# Fitting a nanobody to an SCP2 helix

The surface this nanobody covers is mostly helical, a patch of methionine, leucine and isoleucine with lysines and an arginine around its edge. It belongs to an SCP2 domain-containing protein from Candidatus Lokiarchaeota.

The target sequence: MSFPKTEVRRGFAGMLWMQMERLNRNDKFKELYKDAKLTILYNLTDQPYGALIIVDKGTINVKHVKNDKETLKNQKVDASMSCRAELFFVLGGGQMSKIRMMGKMLTGKLKIKGAKKMQELQKIMALLG

The starting nanobody: QVKLEESGGGLVQAGGSLRLSCAASGRTLRNYVVGWFRQTPGKERELVAAIDLITGSTHYADSVKGRFTISRDNAKSTVYLQMNSLKPEDTAVYYCAAINQKTYRQYWGPGTQVTVSS

A model of the two together, with the target as the first chain:
Amino acid sequence: MSFPKTEVRRGFAGMLWMQMERLNRNDKFKELYKDAKLTILYNLTDQPYGALIIVDKGTINVKHVKNDKETLKNQKVDASMSCRAELFFVLGGGQMSKIRMMGKMLTGKLKIKGAKKMQELQKIMALLG
Amino acid sequence: QVKLEESGGGLVQAGGSLRLSCAASGRTLRNYVVGWFRQTPGKERELVAAIDLITGSTHYADSVKGRFTISRDNAKSTVYLQMNSLKPEDTAVYYCAAINQKTYRQYWGPGTQVTVSS
Repeated sequence: MSFPKTEVRRGFAGMLWMQMERLNRNDKFKELYKDAKLTILYNLTDQPYGALIIVDKGTINVKHVKNDKETLKNQKVDASMSCRAELFFVLGGGQMSKIRMMGKMLTGKLKIKGAKKMQELQKIMALLG
Repeated sequence: QVKLEESGGGLVQAGGSLRLSCAASGRTLRNYVVGWFRQTPGKERELVAAIDLITGSTHYADSVKGRFTISRDNAKSTVYLQMNSLKPEDTAVYYCAAINQKTYRQYWGPGTQVTVSS
């Protein structure tokens, strides 16, 4: 018999994990991403912690990362999205049109690196329904 | 590479009209969102109007709704801003910007001055 493992996920990473952890029980996700390796950083510029989303061989994990330049610089990621926490919630809730999102990018309030890989994450998120 | 250049700015009396043009060279704008932004000294740039060149969908700031119209001519790789019923508070440098919807690459024009006198 094993005891349940508890992983501490500080800040936004904990909230994101609550939404995403069920992908590990989603047969379509497991089949589609069984050979995938993808690491994406959500950099919440006004928060003490951001989130690393790790897709590895049909599994997904979310870990917190300290919001400091040294720690963020040392993250090996395929893509990143940087903005204030409030904008993450608006985007995640589907409350912002594509035009308005592009406007935030044009004014520097939303920064995305690795657009192709970030769009792949959007496809993964869509599996949550 | 995409280069953007605004034209059509100038001095106009309140109540008048101007049409701004944003001409793109280098590439077509087929997969872009194009927006008009304006800035007065000491303030941040604000979005005025934008058009999604894939879908034709548009967006306007509340302060210009009903007065400004964004449109396009894809054959000329040009986006227009028709500005009617101009007010002194519309006085600003107007910038055209384009962002690629797939790569998020951004391009900005140098700006054109619009001055609306009382």

Nobody has measured binding here, and every structure and effect comes from a prediction model. Numbering runs sequentially along each chain and follows no antibody scheme.

At the start, the binder's CDR3 lies over the target's Met102, Met105 and Leu106, while CDR2 meets target Ile99 and Arg100. The framework joins in around target Leu106, Thr107 and Lys109. Each mutant is built on the working design, the best one so far, and compared with it.

## The rim of the interface

Would ordering Thr103Tyr give us a better binder? No, the prediction is a far worse one. The binder's Thr103, in CDR3, only grazes target Ala115, and with tyrosine there the model cannot place the nanobody reliably. That faint contact does little to explain the loss, though a large ring may disturb the loop.

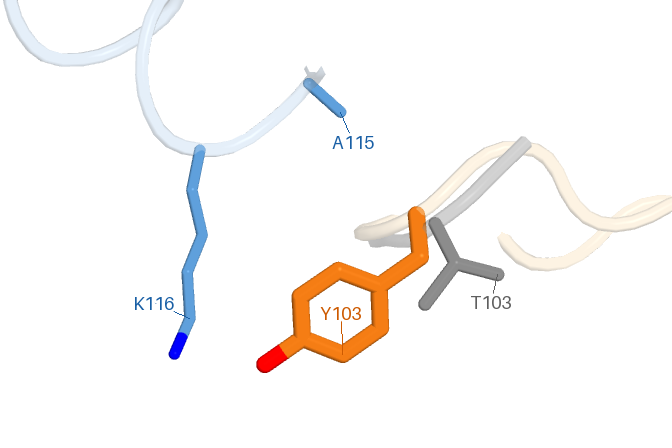
Thr103Tyr near target Ala115 and Lys116, with the old side chain gray, the new one orange and target residues blue. In every panel, a dashed line is a polar contact in that particular model; the text counts only contacts that most of the models share.

Will Val33Tyr/Gln106Met let the binder engage the target more strongly? No, the modelled binding is much weaker, with no dependable pose. The binder's Val33, in CDR1, rests against target Met102. Its Gln106, in CDR3, lies against target Leu106 and hydrogen bonds to the backbone of Met105. Tyrosine may crowd the first site, and methionine cannot donate that bond at the second, so either could be responsible.

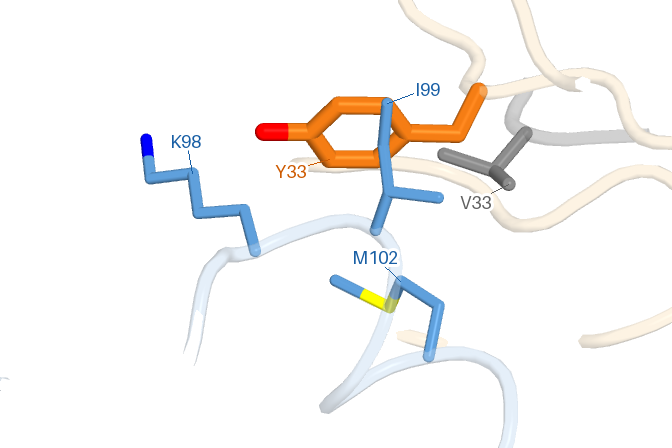
Val33Tyr beside target Lys98, Ile99 and Met102.

Is the Asp52Ser mutant going to bind worse? Yes, it is predicted to be far worse, and its placement becomes uncertain. The binder's Asp52, in CDR2, sits against target Ile99 with Lys98 nearby. Serine is shorter and uncharged, so it probably gives up both some contact and an attraction to this basic edge.

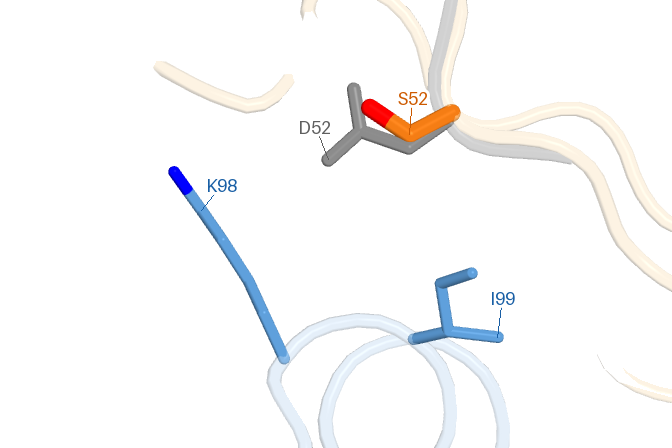
Asp52Ser laid onto the earlier design's pose, near target Lys98 and Ile99.

## Around the target's methionines and Leu106

Does Tyr104Asn bind less well than the working design? Yes, far less well in the model, which finds no convincing complex. The binder's Tyr104 nestles among target Met102, Met105, Ile112 and Ala115. A small, polar asparagine is unlikely to cover that greasy hollow as the ring does.

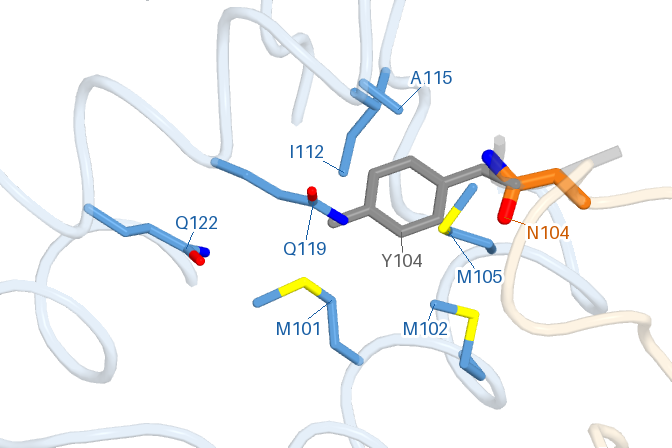
Tyr104Asn among target Met102, Met105, Ile112 and Ala115.

Would Ile99Met be a better binder to order? No, it is expected to be much worse. The binder's Ile99, in CDR3, presses against target Met102, Met105 and Leu106, and the methionine version has no trustworthy pose. Both residues are hydrophobic, which suggests that the compact, branched shape of isoleucine matters too.

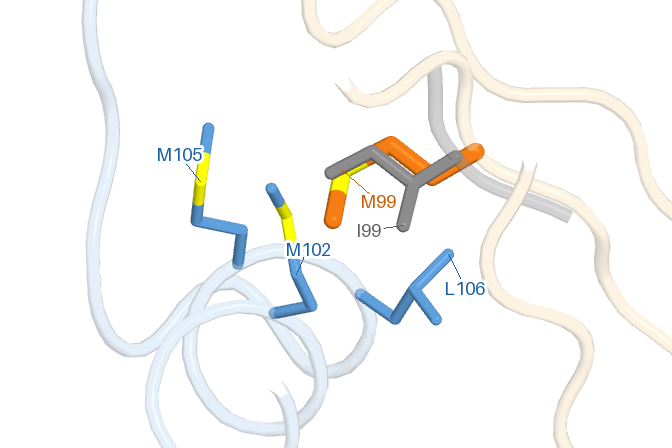
Binder Ile99Met facing target Met102, Met105 and Leu106.

Will Ile51Trp/Tyr104Trp strengthen the interaction? No, predicted binding falls sharply and the docking is unresolved. The binder's Ile51, in CDR2, just brushes target Ile99, while Tyr104 occupies the hollow by target Met102 and Met105. Both positions gain bulk, and this pair alone cannot tell us which objects to it.

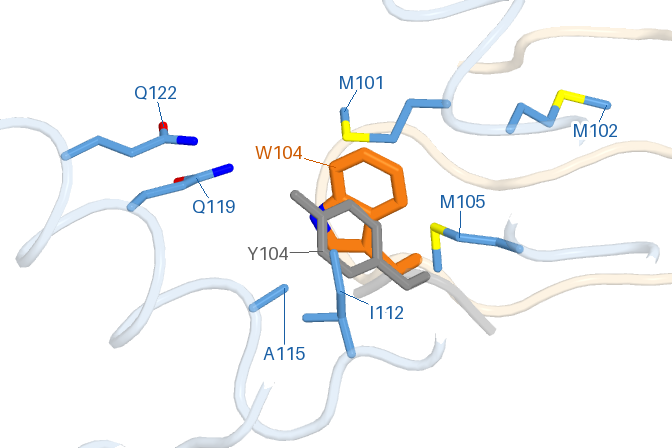
Tyr104Trp, from the double mutant, near target Met102, Met105, Ile112 and Ala115.

Is Ile51Phe/Ala97Val going to bind worse? Yes, much worse by prediction, with no settled pose. Binder position 51 again trades its light touch on target Ile99 for a ring, and Ala97, at the base of CDR3, sits directly against target Leu106. Valine may be too large for that gap, or phenylalanine may strain the nanobody's fold.

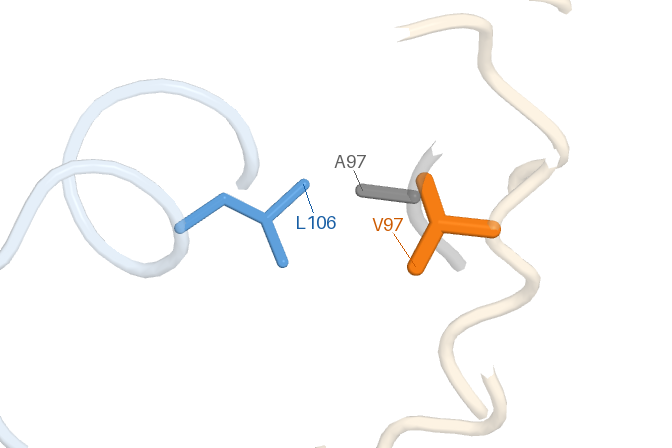
Ala97Val next to target Leu106.

## The flanks of CDR2 and CDR3

Does Thr55Asp bind less well than the working design? No, it is predicted to bind better, and it joins the working design. Neither threonine nor aspartate at this CDR2 position keeps a steady contact with the target, so direct contacts do not explain the gain. An extra negative charge may suit the target's basic rim from a distance.

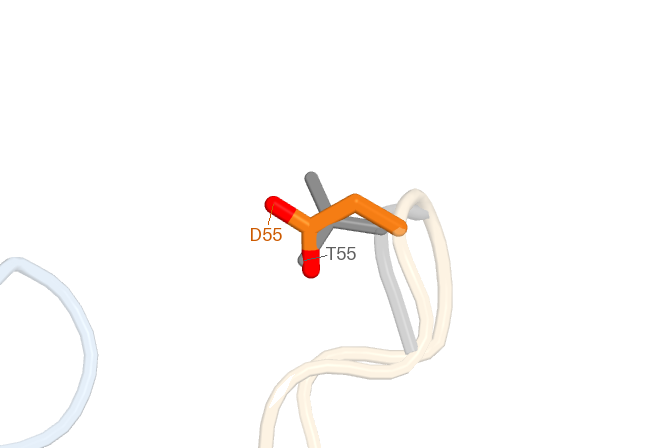
Thr55Asp, with no target residue close enough to be drawn.

Would ordering Lys102Glu/Gln106Ile improve on that? No, the model expects a far worse binder and cannot dock it with confidence. In the working design, the binder's Lys102 only skims target Ala115 and Gln119, while Gln106 still bonds to the backbone of target Met105. Isoleucine cannot make that bond, but the charge reversal in the same loop could also be at fault.

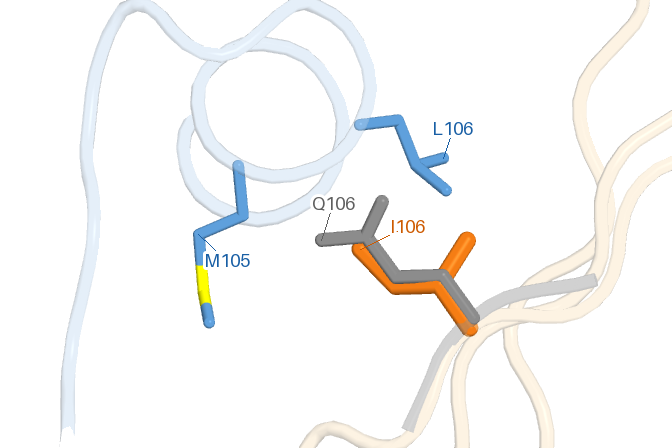
Gln106Ile, from the double mutant, beside target Met105 and Leu106.

Will Asp52Trp let the binder grip more strongly? No, the computed binding is far weaker and the pose unreliable. In the working design, the binder's Asp52 forms a salt bridge with target Lys98 as well as touching Ile99. Tryptophan cannot form that bridge. With small serine and large tryptophan both faring badly, the missing acid is a plausible common cause.

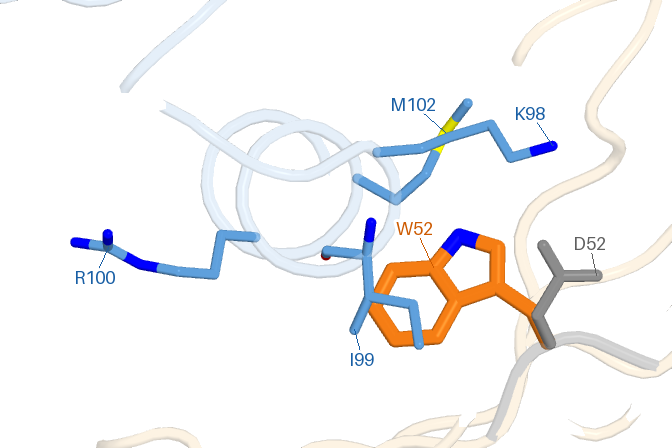
Asp52Trp laid onto the earlier design's pose, near target Lys98, Ile99, Arg100 and Met102.

Is Tyr104Trp on its own going to bind worse? Yes, far worse according to the model, which again loses track of the pose. This mutation therefore needs no help from Ile51Trp to do damage. Given the asparagine result, the hollow formed by target Met102, Met105, Ile112 and Ala115 seems to require a particular size and shape, which tyrosine supplies.

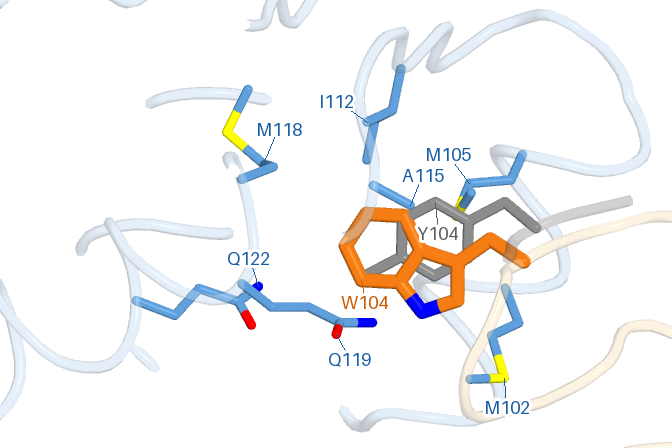
Tyr104Trp alone, among target Met102, Met105, Ile112, Ala115 and Gln119.

Does Ser57Trp/Thr103Tyr bind less well than the working design? Yes, the predicted drop is large, and no clear binding mode emerges. The binder's Ser57, in CDR2, makes only glancing contact with target Ile99, as Thr103 does with target Ala115. Thr103Tyr was already costly alone, so we learn little about tryptophan at 57 except that it provides no rescue.

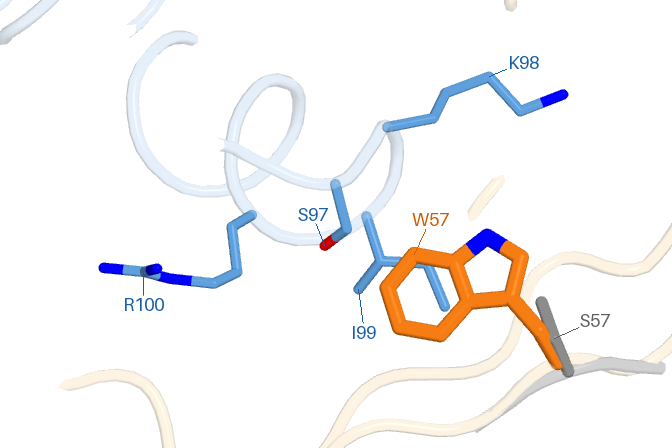
Ser57Trp laid onto the earlier design's pose, near target Ser97, Lys98, Ile99 and Arg100.

## The two ends of the target helix

Would ordering Gln106Lys give us a better binder? Yes, a better one is predicted, and the working design keeps this mutation alongside Thr55Asp. Like glutamine, the binder's new lysine lies against target Leu106 and hydrogen bonds to the backbone of Met105. Framework Trp108 also gains a hydrogen bond to the backbone of target Leu106.

Carbonyls at the end of a helix often lack partners and welcome a positive charge, which may be why lysine suits this spot. Methionine and isoleucine offer neither a donor nor a charge, although each was tried only with a second mutation.

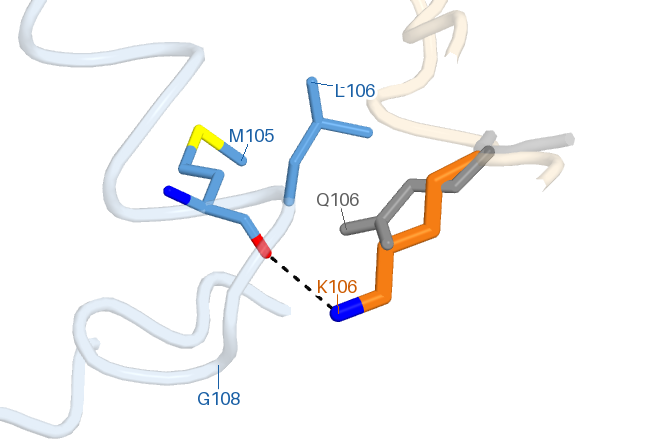
Gln106Lys beside target Met105, Leu106 and Gly108.

Will Val33Ile/Ala50Gly let the binder engage more strongly? Yes, more strongly in the prediction, and both mutations enter the working design. The binder's Val33 reached target Met102, whereas Ile33 also reaches target Lys98 and Ile99. Position 50, in CDR2, only grazes target Ile99 as either alanine or glycine. In the framework, Phe37 picks up target Gly103 and Trp108 picks up target Thr107.

Adding a carbon at one site and removing one nearby may let the helix settle more snugly, but neither mutation can be credited alone.

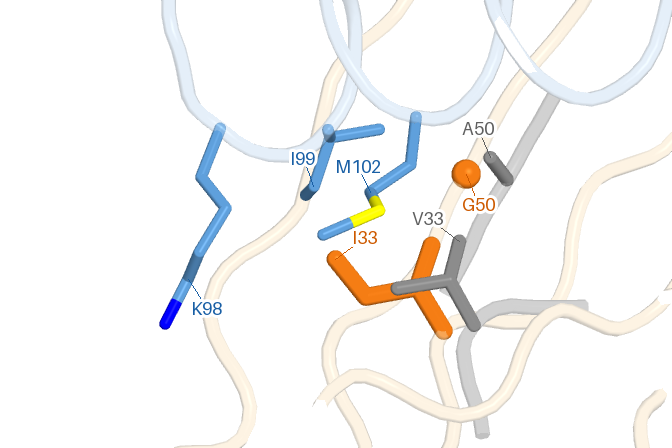
Val33Ile and Ala50Gly near target Lys98, Ile99 and Met102.

Is Gly50Asp going to bind worse? Yes, it is predicted to be far worse, and the working design keeps its glycine. The aspartate makes firmer contact with target Ile99, but other contacts go. The binder's Ile33 loses target Lys98, Phe37 loses target Gly103, and Asp52 loses target Ile99. A larger, charged group against a hydrophobic side chain probably nudges the helix out of its seat.

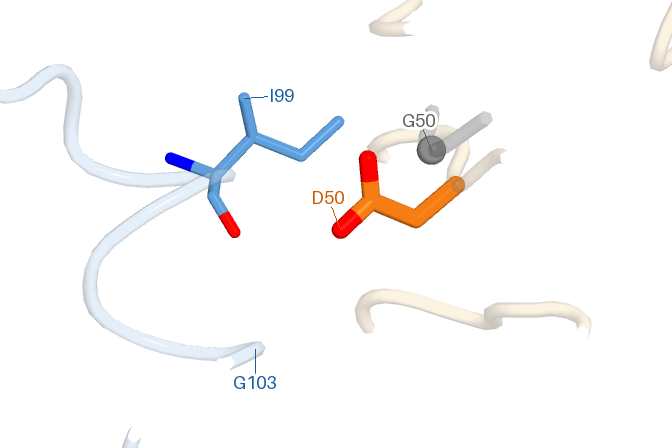
Gly50Asp near target Ile99 and Gly103.

## The whole interface

The best design overall is Val33Ile/Ala50Gly/Thr55Asp/Gln106Lys. It is predicted to bind far better than the starting nanobody, with a confidently modelled interface.

Its sequence: QVKLEESGGGLVQAGGSLRLSCAASGRTLRNYIVGWFRQTPGKERELVAGIDLIDGSTHYADSVKGRFTISRDNAKSTVYLQMNSLKPEDTAVYYCAAINQKTYRKYWGPGTQVTVSS

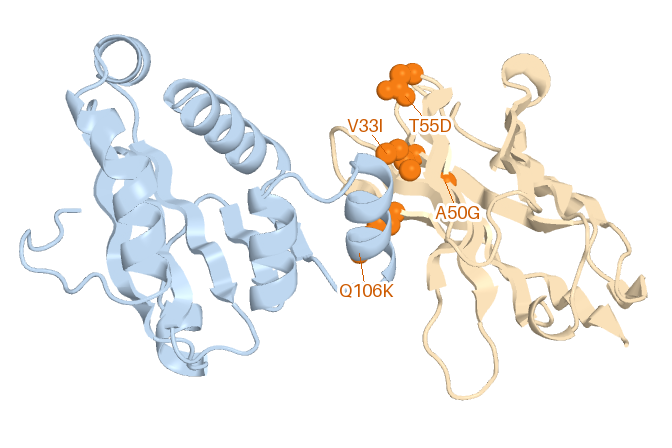
The final complex, with the target pale blue, the binder pale orange and side chains that differ from the start as orange spheres.

## What this target wants

The predictions favor closely fitted hydrophobic side chains over the target's Met102, Met105 and Leu106. On the binder, that means tyrosine at 104 and isoleucine at 99, along with isoleucine at 33 paired with glycine at 50. Binder Ala97, Phe37 and Trp108 complete the cover around target Leu106, though the last two were never varied.

Around that core, the model favors complementary polar groups. Binder Asp52 pairs with target Lys98, the untested Glu44 pairs with target Lys109, and binder Lys106 donates a hydrogen bond to the target backbone. Aspartate at binder position 55 helps without a steady contact.

The predictions argue against removing the acid at binder position 52, placing one at 50, or reshaping 99 and 104 as these mutants did. They also discourage adding bulk in search of more contact, since every mutant that introduced a new aromatic side chain fared far worse in the model, even where the original residue hardly met the target.